Designing a minibinder against a bacterial DNA topology modulation protein

Target, the DNA topology modulation protein: MKRIVILGSGGAGKSTLSRQLGHLLNLPVIHLDAILWQPSWVLVDKPTQQSLQQQLISQSEWIIDVNYGSTLPIRLAASDTVIFLDYSRWVCVWRAVKRIVSYYGRVRPDMAAGCPEHWDWLFIRWILLYAETHRPKVLAVINQYRAERQVFILKKPSDAKHFLQQLTSNHTHPA

Starting minibinder, 77 residues: MDIKKNKAYQRAVKAMEKLIKNGGLLEDFKALRRAYKAAVKSVGDENKQELARLLNKKFPGHPIVLAYIDEGIDLDD

A model of the two together, with the target as the first chain:
């Protein structure tokens, strides 16, 4: 696996897993949230989003973590591996609250400058609605590529731990 | 341009007010997303930063939700 897309709800832990995989597999990690957002939580314009992503996906090796957007099919088409963090909404809410407490008023490492963590209860409400809103559409898009890509759907945080452990065991036996 | 007088901006303000009043109903999130997209189209992409700044100033407790509804997969079929 050399071109990896990591997907999941807000609060799922995409950036944590992407950093762990990048270290384990020696792959460059690209946090799209660090480059697509302008100060005060404003998304860059769509032509800029497309241009930056085209440049990034043209490389031979990458891990891209990202929330969802209209550009998801472009990344999936360029990937060889898809990892979907399909955790319960309660796990995602708990992790989101933990992150807000840990980084309150500061910018997380995987986010653009000028976008500090902030208590926004409507965002927590949006995470709770993810199962009804985004999840079915994300799964439908993933399934369009399932025959041509490696697809891993992780249902709980321990599945991600086991996934990493299995990759570590495989990397102790160089070919 | 005076974005505060733009009718699409004013509709986005009302959609945000309704979302807050109703406690985050899915229908109100969808309405806000549509109204925000229409406001961006009306003021032009070059004014998107100022539009977002004005909305965040008017609703200072909710700067993150506007960003994530803008990022999300289109929920309208």
């Amino acid at each position: 696996m050399k071109r990896i897309v990591i997907l999941g709800s807000g609060g799922a832990g995409k950036s944590t897993l992407s950093r762990q995989l990048g270290h384990l597999l020696n792959l460059p990690v690209i946090h799209l949230d660090a480059i697509l957002w302008q100060p005060s939580w404003v998304l860059v314009d769509k032509p800029t989003q497309q241009s930056l992503q085209q440049q990034l996906i043209s490389q031979s090796e990458w891990i891209i973590d990202v929330n969802y957007g209209s550009t998801l099919p472009i990344r999936l088409a360029a990937s060889d591996t898809v990892i979907f963090l399909d955790y319960s909404r309660w796990v995602c809410v708990w992790r989101a609250v933990k992150r807000i407490v840990s980084y309150y008023g500061r910018v997380r490492p995987d986010m653009a400058a000028g976008c500090p963590e902030h208590w926004d209860w409507l965002f927590i409400r949006w995470i709770l609605l993810y199962a009804e809103t985004h999840r079915p559409k994300v799964l439908a898009v993933i399934n369009q590529y399932r025959a041509e890509r490696q697809v891993f759907i992780l249902k709980k945080p321990s599945d991600a731990k086991h996934f990493l452990q299995q990759l570590t065991s495989n990397h102790t036996h160089p070919a | 341009m005076d974005i505060k007088k733009n009718k699409a901006y004013q509709r986005a303000v009302k959609a945000m007010e309704k979302l807050i009043k109703n406690g985050g109903l899915l229908e109100d999130f969808k309405a806000l997303r549509r109204a925000y997209k229409a406001a961006v189209k009306s003021v032009g992409d070059e004014n998107k930063q100022e539009l977002a700044r004005l909305l965040n100033k008017k609703f200072p407790g909710h700067p993150i939700v506007l960003a994530y509804i803008d990022e999300g997969i289109d929920l309208d079929d």

The target site combines a largely hydrophobic helical face (L122, F123, W126), strand residues (W37, W41, V42) and a loop carrying H118 and D120. All structures and binding effects here are inferred by computation, not measured. Each variant makes substitutions in the current lead, initially the starting minibinder, and is compared with it.

1. Problem: Binder Q49, in helix 3, hydrogen-bonds to the target's P39 backbone and rests against its V42. What does Q49F do? Solution: It is predicted to diminish binding sharply, and no reliable pose emerges. Phenylalanine's side chain cannot form that hydrogen bond, which may be the cause.

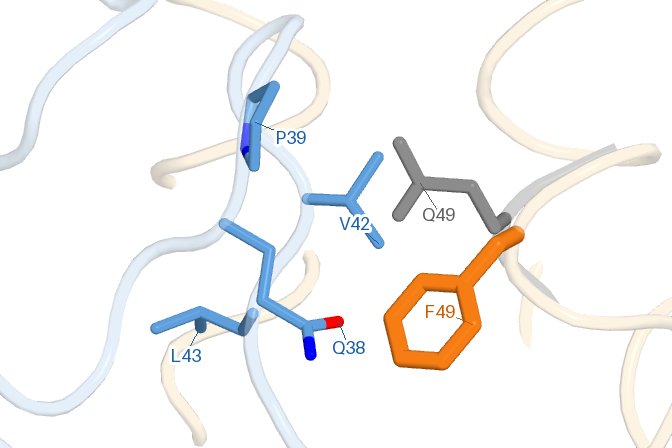
Q49F beside target P39 and V42, with the old side chain gray, the new one orange and target residues blue. Here and below, any dashes link polar atoms that lie close in one sampled model; a bond that most other predictions lack is treated as absent in the text.

2. Problem: Binder loop residue G23 grazes target W121 and R125. V65, in helix 4, touches target L122 and makes a backbone hydrogen bond to target D120. What follows from G23K with V65I? Solution: Predicted binding is about unchanged, so the current lead stays. K23 remains peripheral, while I65 keeps valine's contacts and adds packing against target D120 and W126. A slightly larger aliphatic residue seems tolerated.

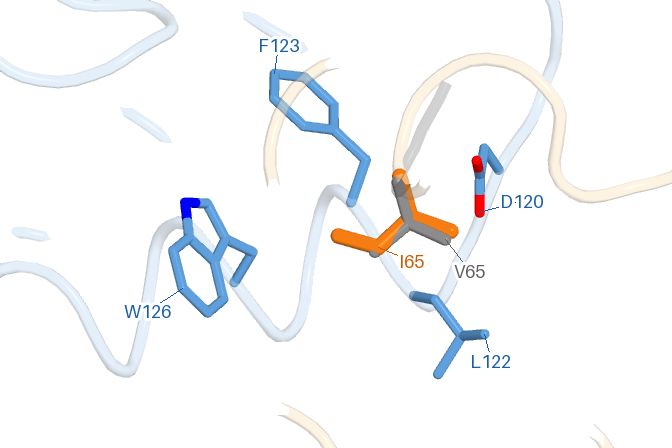
V65I with target D120, L122 and W126.

3. Problem: Binder Y68, in helix 4, lies against target W41 and F123. How does Y68L fare? Solution: Modelled binding is greatly diminished, and the binder cannot be placed with confidence. Leucine's branched shape may fit poorly among these flat rings.

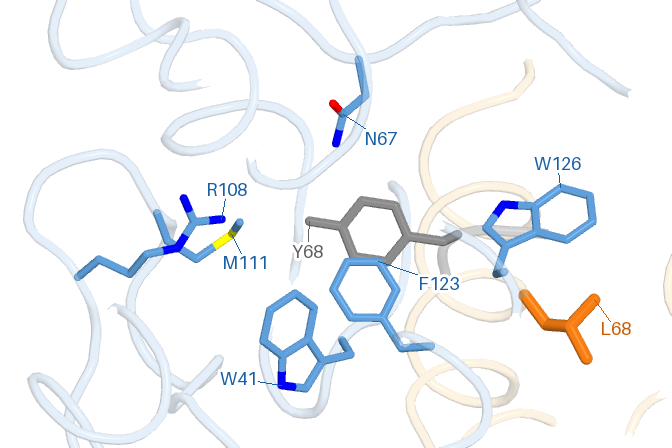
Y68L overlaid on the earlier pose, near target W41, F123 and W126.

4. Problem: In the binder's loops, G61 skims target H118, W119 and D120, and G72 skims target H134. What do G61K and G72S do? Solution: They are predicted to boost binding, and this variant becomes the current lead. K61 makes a backbone hydrogen bond to target H118 and S72 meets target W126, although binder K48 loses its bond to the target's L43 backbone. Replacing flexible glycines may steady the loops, but neither substitution can be credited alone.

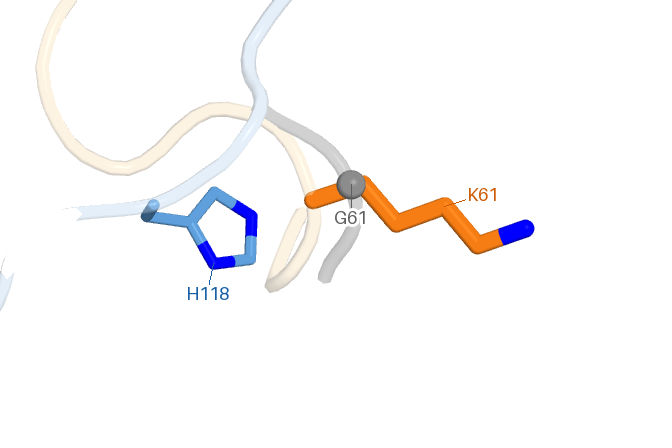
G61K beside target H118.

5. Problem: Binder Q49 now hydrogen-bonds to target Q38 and touches target V42, while K61 bonds to target H118. What about Q49W with K61Y? Solution: The prediction is much diminished binding, with no dependable pose. An aromatic again displaces the polar glutamine, a plausible cause, though K61Y may contribute.

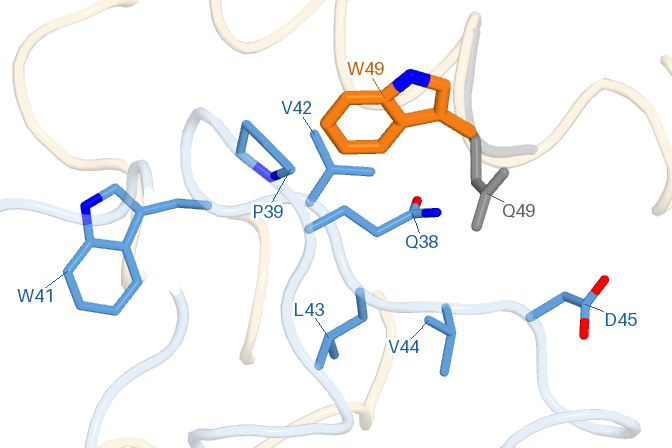
Q49W overlaid on the earlier pose, near target Q38 and V42.

6. Problem: In the loop before helix 4, binder P60 brushes target H118. H62 hydrogen-bonds to target D120 and nestles against it, W121 and L122. How do P60K and H62N affect binding? Solution: They are expected to diminish it severely, leaving the pose uncertain. Asparagine may fail to match the ring's packing, or losing proline may loosen the loop.

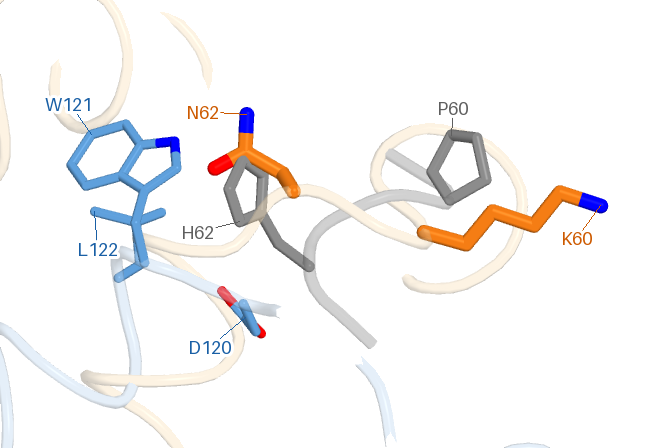
H62N and P60K overlaid on the earlier pose, near target D120, W121 and L122.

7. Problem: Binder I64, in helix 4, contacts target W41 and F123. What does I64Q do? Solution: Computed binding holds roughly level, and I64 is retained. Glutamine still meets target W41 but loses F123. The contacts do not explain why this costs so little.

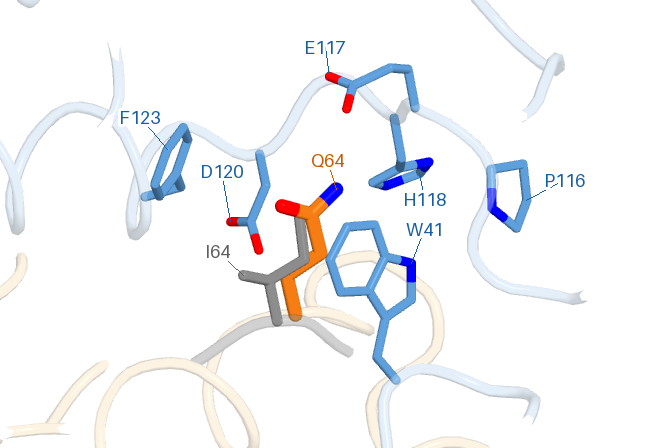
I64Q with target W41, H118 and F123.

8. Problem: In helix 4, binder P63 touches target W41 and H118, while binder Y68 now touches target F123 and W126. What comes of P63E with Y68G? Solution: Predicted binding gets a boost, and both enter the current lead. E63 keeps proline's partners, whereas G68 scarcely reaches target W126. Binder K61 loses its bond to target H118, and binder E71 nears the like-charged target D33. These contacts do not account for the gain.

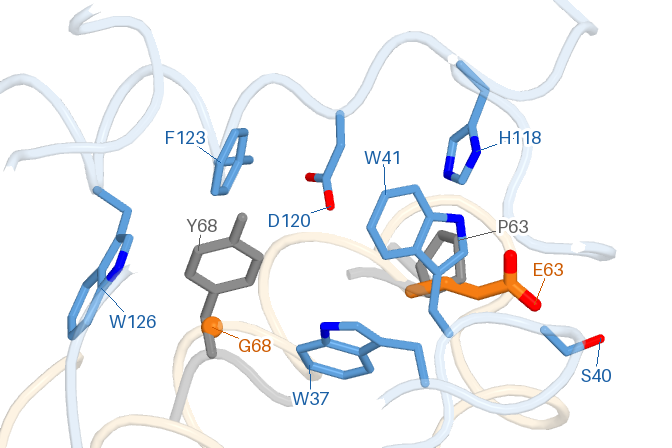
P63E and Y68G with target W41, H118, F123 and W126.

9. Problem: Binder A52, in helix 3, sits against target V42. What is the effect of A52M? Solution: It is predicted to diminish binding greatly, with no convincing pose. The space beside V42 probably suits only a small side chain.

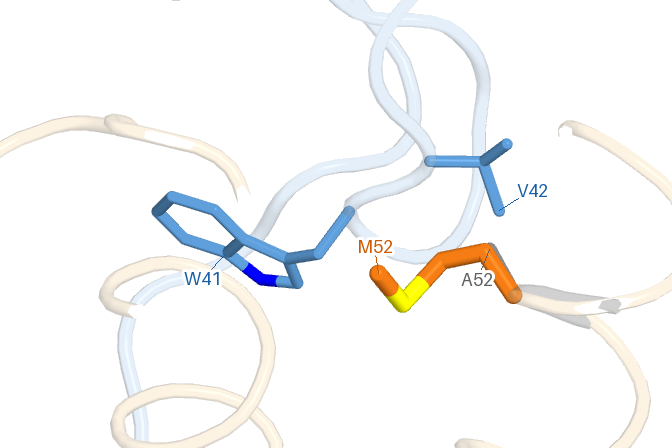
A52M overlaid on the earlier pose, near target W41 and V42.

10. Problem: Binder loop residue G24 makes a backbone hydrogen bond to target R125. V65 makes one to target D120 and touches it, L122 and F123. How does G24V with V65Y fare? Solution: Modelled binding diminishes steeply, and the placement is unreliable. Tyrosine may be too bulky, or the loop may need glycine's flexibility.

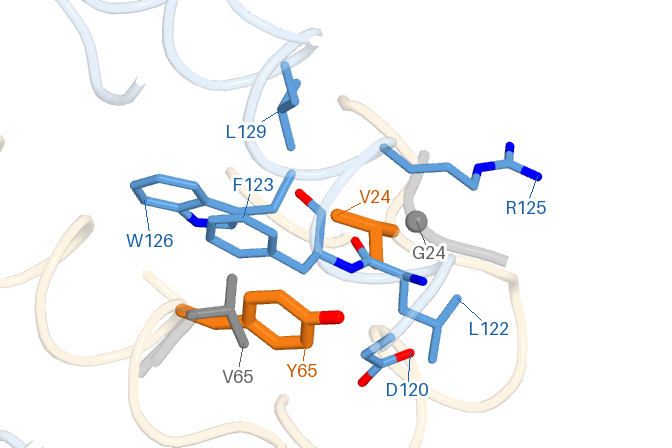
V65Y and G24V with target D120, L122, F123 and R125.

11. Problem: Binder A67, in helix 4, contacts target W37 and W41, and loop residue S72 contacts target W126. What do A67Q and S72Y bring? Solution: They are predicted to diminish binding markedly. Q67 keeps only target W37, and Y72 trades W126 for a backbone hydrogen bond to target H134. Binder K61 regains its bond to target H118, but I64 and V65 lose their backbone bonds to target D120. The added bulk may shift helix 4.

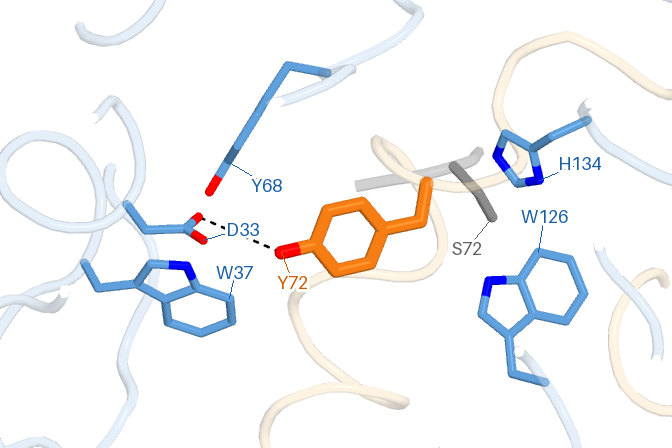
S72Y with target W37, W126 and H134.

12. Problem: Binder F29, in helix 2, lies against target L122, R125, W126 and L129. N56, in helix 3, hydrogen-bonds to the target's S40 backbone. What results from F29Y with N56M? Solution: Strongly diminished binding is predicted, without a trustworthy pose. Burying a hydroxyl may be costly, as may losing asparagine's hydrogen bond.

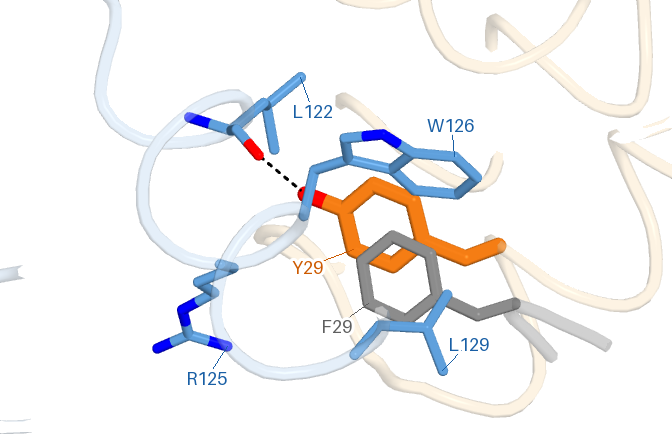
F29Y with target L122, R125, W126 and L129.

13. Problem: Binder E63 touches target W41 and H118, and V65 meets target D120, L122 and F123. What about E63K with V65L? Solution: Expected binding hardly moves, so neither is kept. K63 touches target W41 and hydrogen-bonds to target S40. L65 preserves the backbone bond to target D120 and reaches target W126. Negative charge at position 63 appears dispensable.

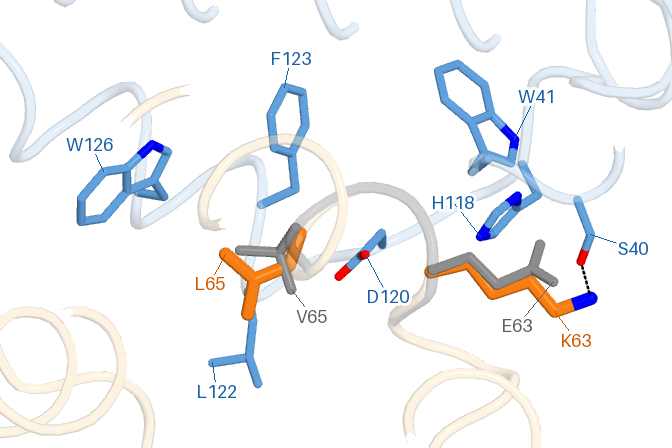
V65L and E63K with target S40, W41, D120 and W126.

14. Problem: Binder K61 now only grazes target H118, W119 and D120. I64 contacts target W41, H118, D120 and F123, with a backbone hydrogen bond to D120. What do K61W and I64F do? Solution: They diminish computed binding heavily, and no pose is secure. Either ring could crowd the target's D120 loop.

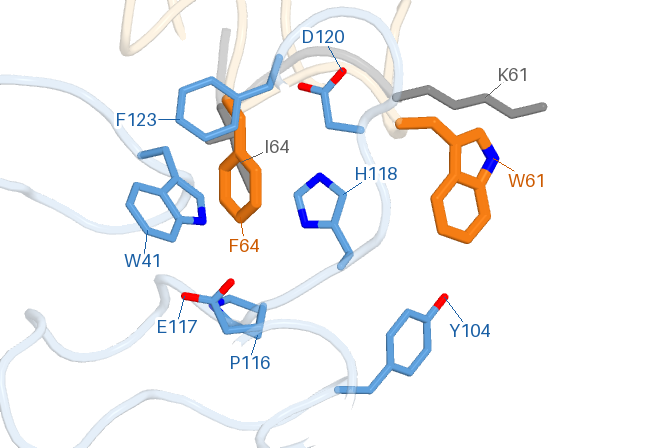
I64F and K61W with target W41, H118, D120 and F123.

15. Problem: Binder F29 still covers target L122, R125, W126 and L129, and P60 brushes target H118. How does F29I with P60D fare? Solution: The pair is predicted to diminish binding drastically, leaving the pose unresolved. Isoleucine may lack the ring's reach, though proline's loss could also matter.

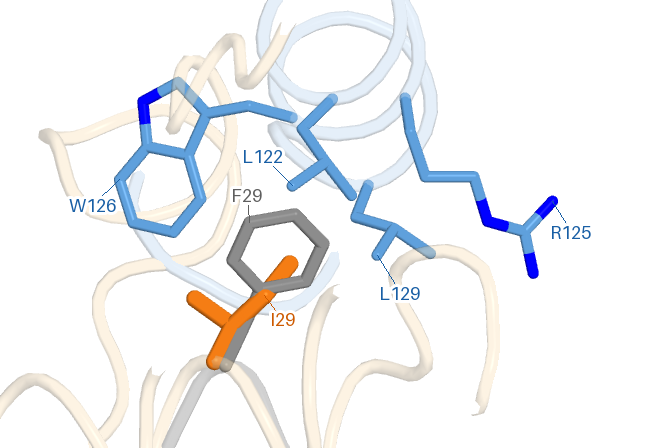
F29I overlaid on the earlier pose, near target L122, R125 and W126.

16. Problem: Binder G68 has only glancing contact with target W126. What does G68Y do? Solution: It is predicted to boost binding, and the variant becomes the current lead. Tyrosine packs against target N67, F123 and W126 and hydrogen-bonds to N67, which probably outweighs the salt bridges lost from binder D74 and D76 to target K46 and K137. This variant differs from variant 4 only by P63E, suggesting that glutamate drove the gain in variant 8.

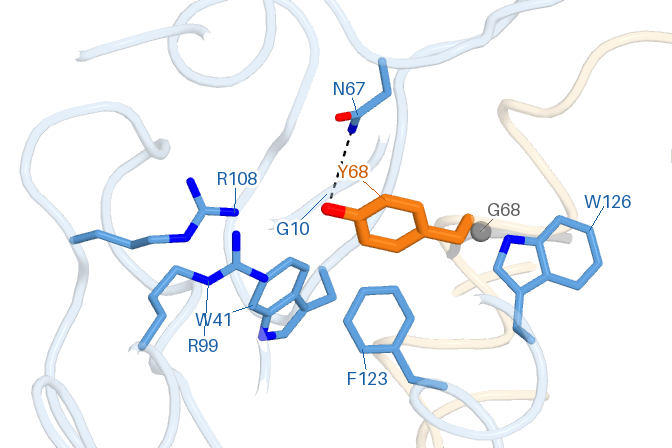
G68Y with target N67, F123 and W126.

17. Problem: Binder G24 makes a backbone hydrogen bond to target R125, which its loop neighbor L25 just reaches. What follows from G24L with L25D? Solution: Predicted binding is greatly diminished. L24 touches target R125 without the bond, and D25 grazes target L129. Binder I73 loses packing against target G69 and H134, although D74 and D76 gain polar contacts with target S70 and K137. A reshaped loop may displace the binder.

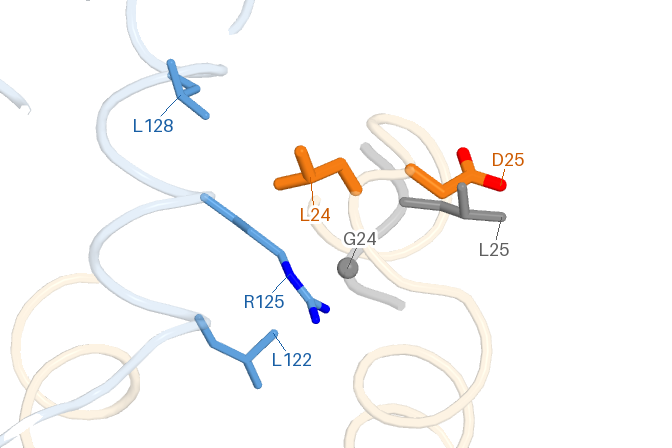
G24L and L25D with target L122, R125 and L128.

The best design is variant 16, carrying G61K, P63E and G72S, which together are predicted to boost binding greatly over the start: MDIKKNKAYQRAVKAMEKLIKNGGLLEDFKALRRAYKAAVKSVGDENKQELARLLNKKFPKHEIVLAYIDESIDLDD

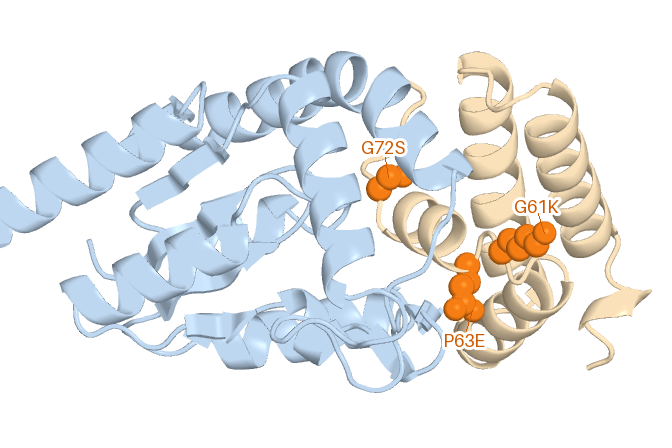
The final complex, with the target pale blue, the binder pale orange and side chains that differ from the start as orange spheres.

The predictions favor a binder whose helix 4 lies among the target's aromatic residues, with H62 and the backbone at positions 64 and 65 hydrogen-bonding to target D120. Binder position 68 does best with tyrosine, reaching target N67, F123 and W126. Position 65 accepts valine, isoleucine or leucine, 64 isoleucine or glutamine, and 63 glutamate or apparently lysine. K61 and S72 are favored as a pair. In helix 3, the preference is for polar Q49 and small A52 beside target V42.

Aromatics at binder position 49, methionine at 52 and leucine at 68 are disfavored. Paired substitutions suggest, less certainly, keeping G24, F29, N56, P60, H62 and A67, and avoiding aromatic rings at 61, 64, 65 and 72.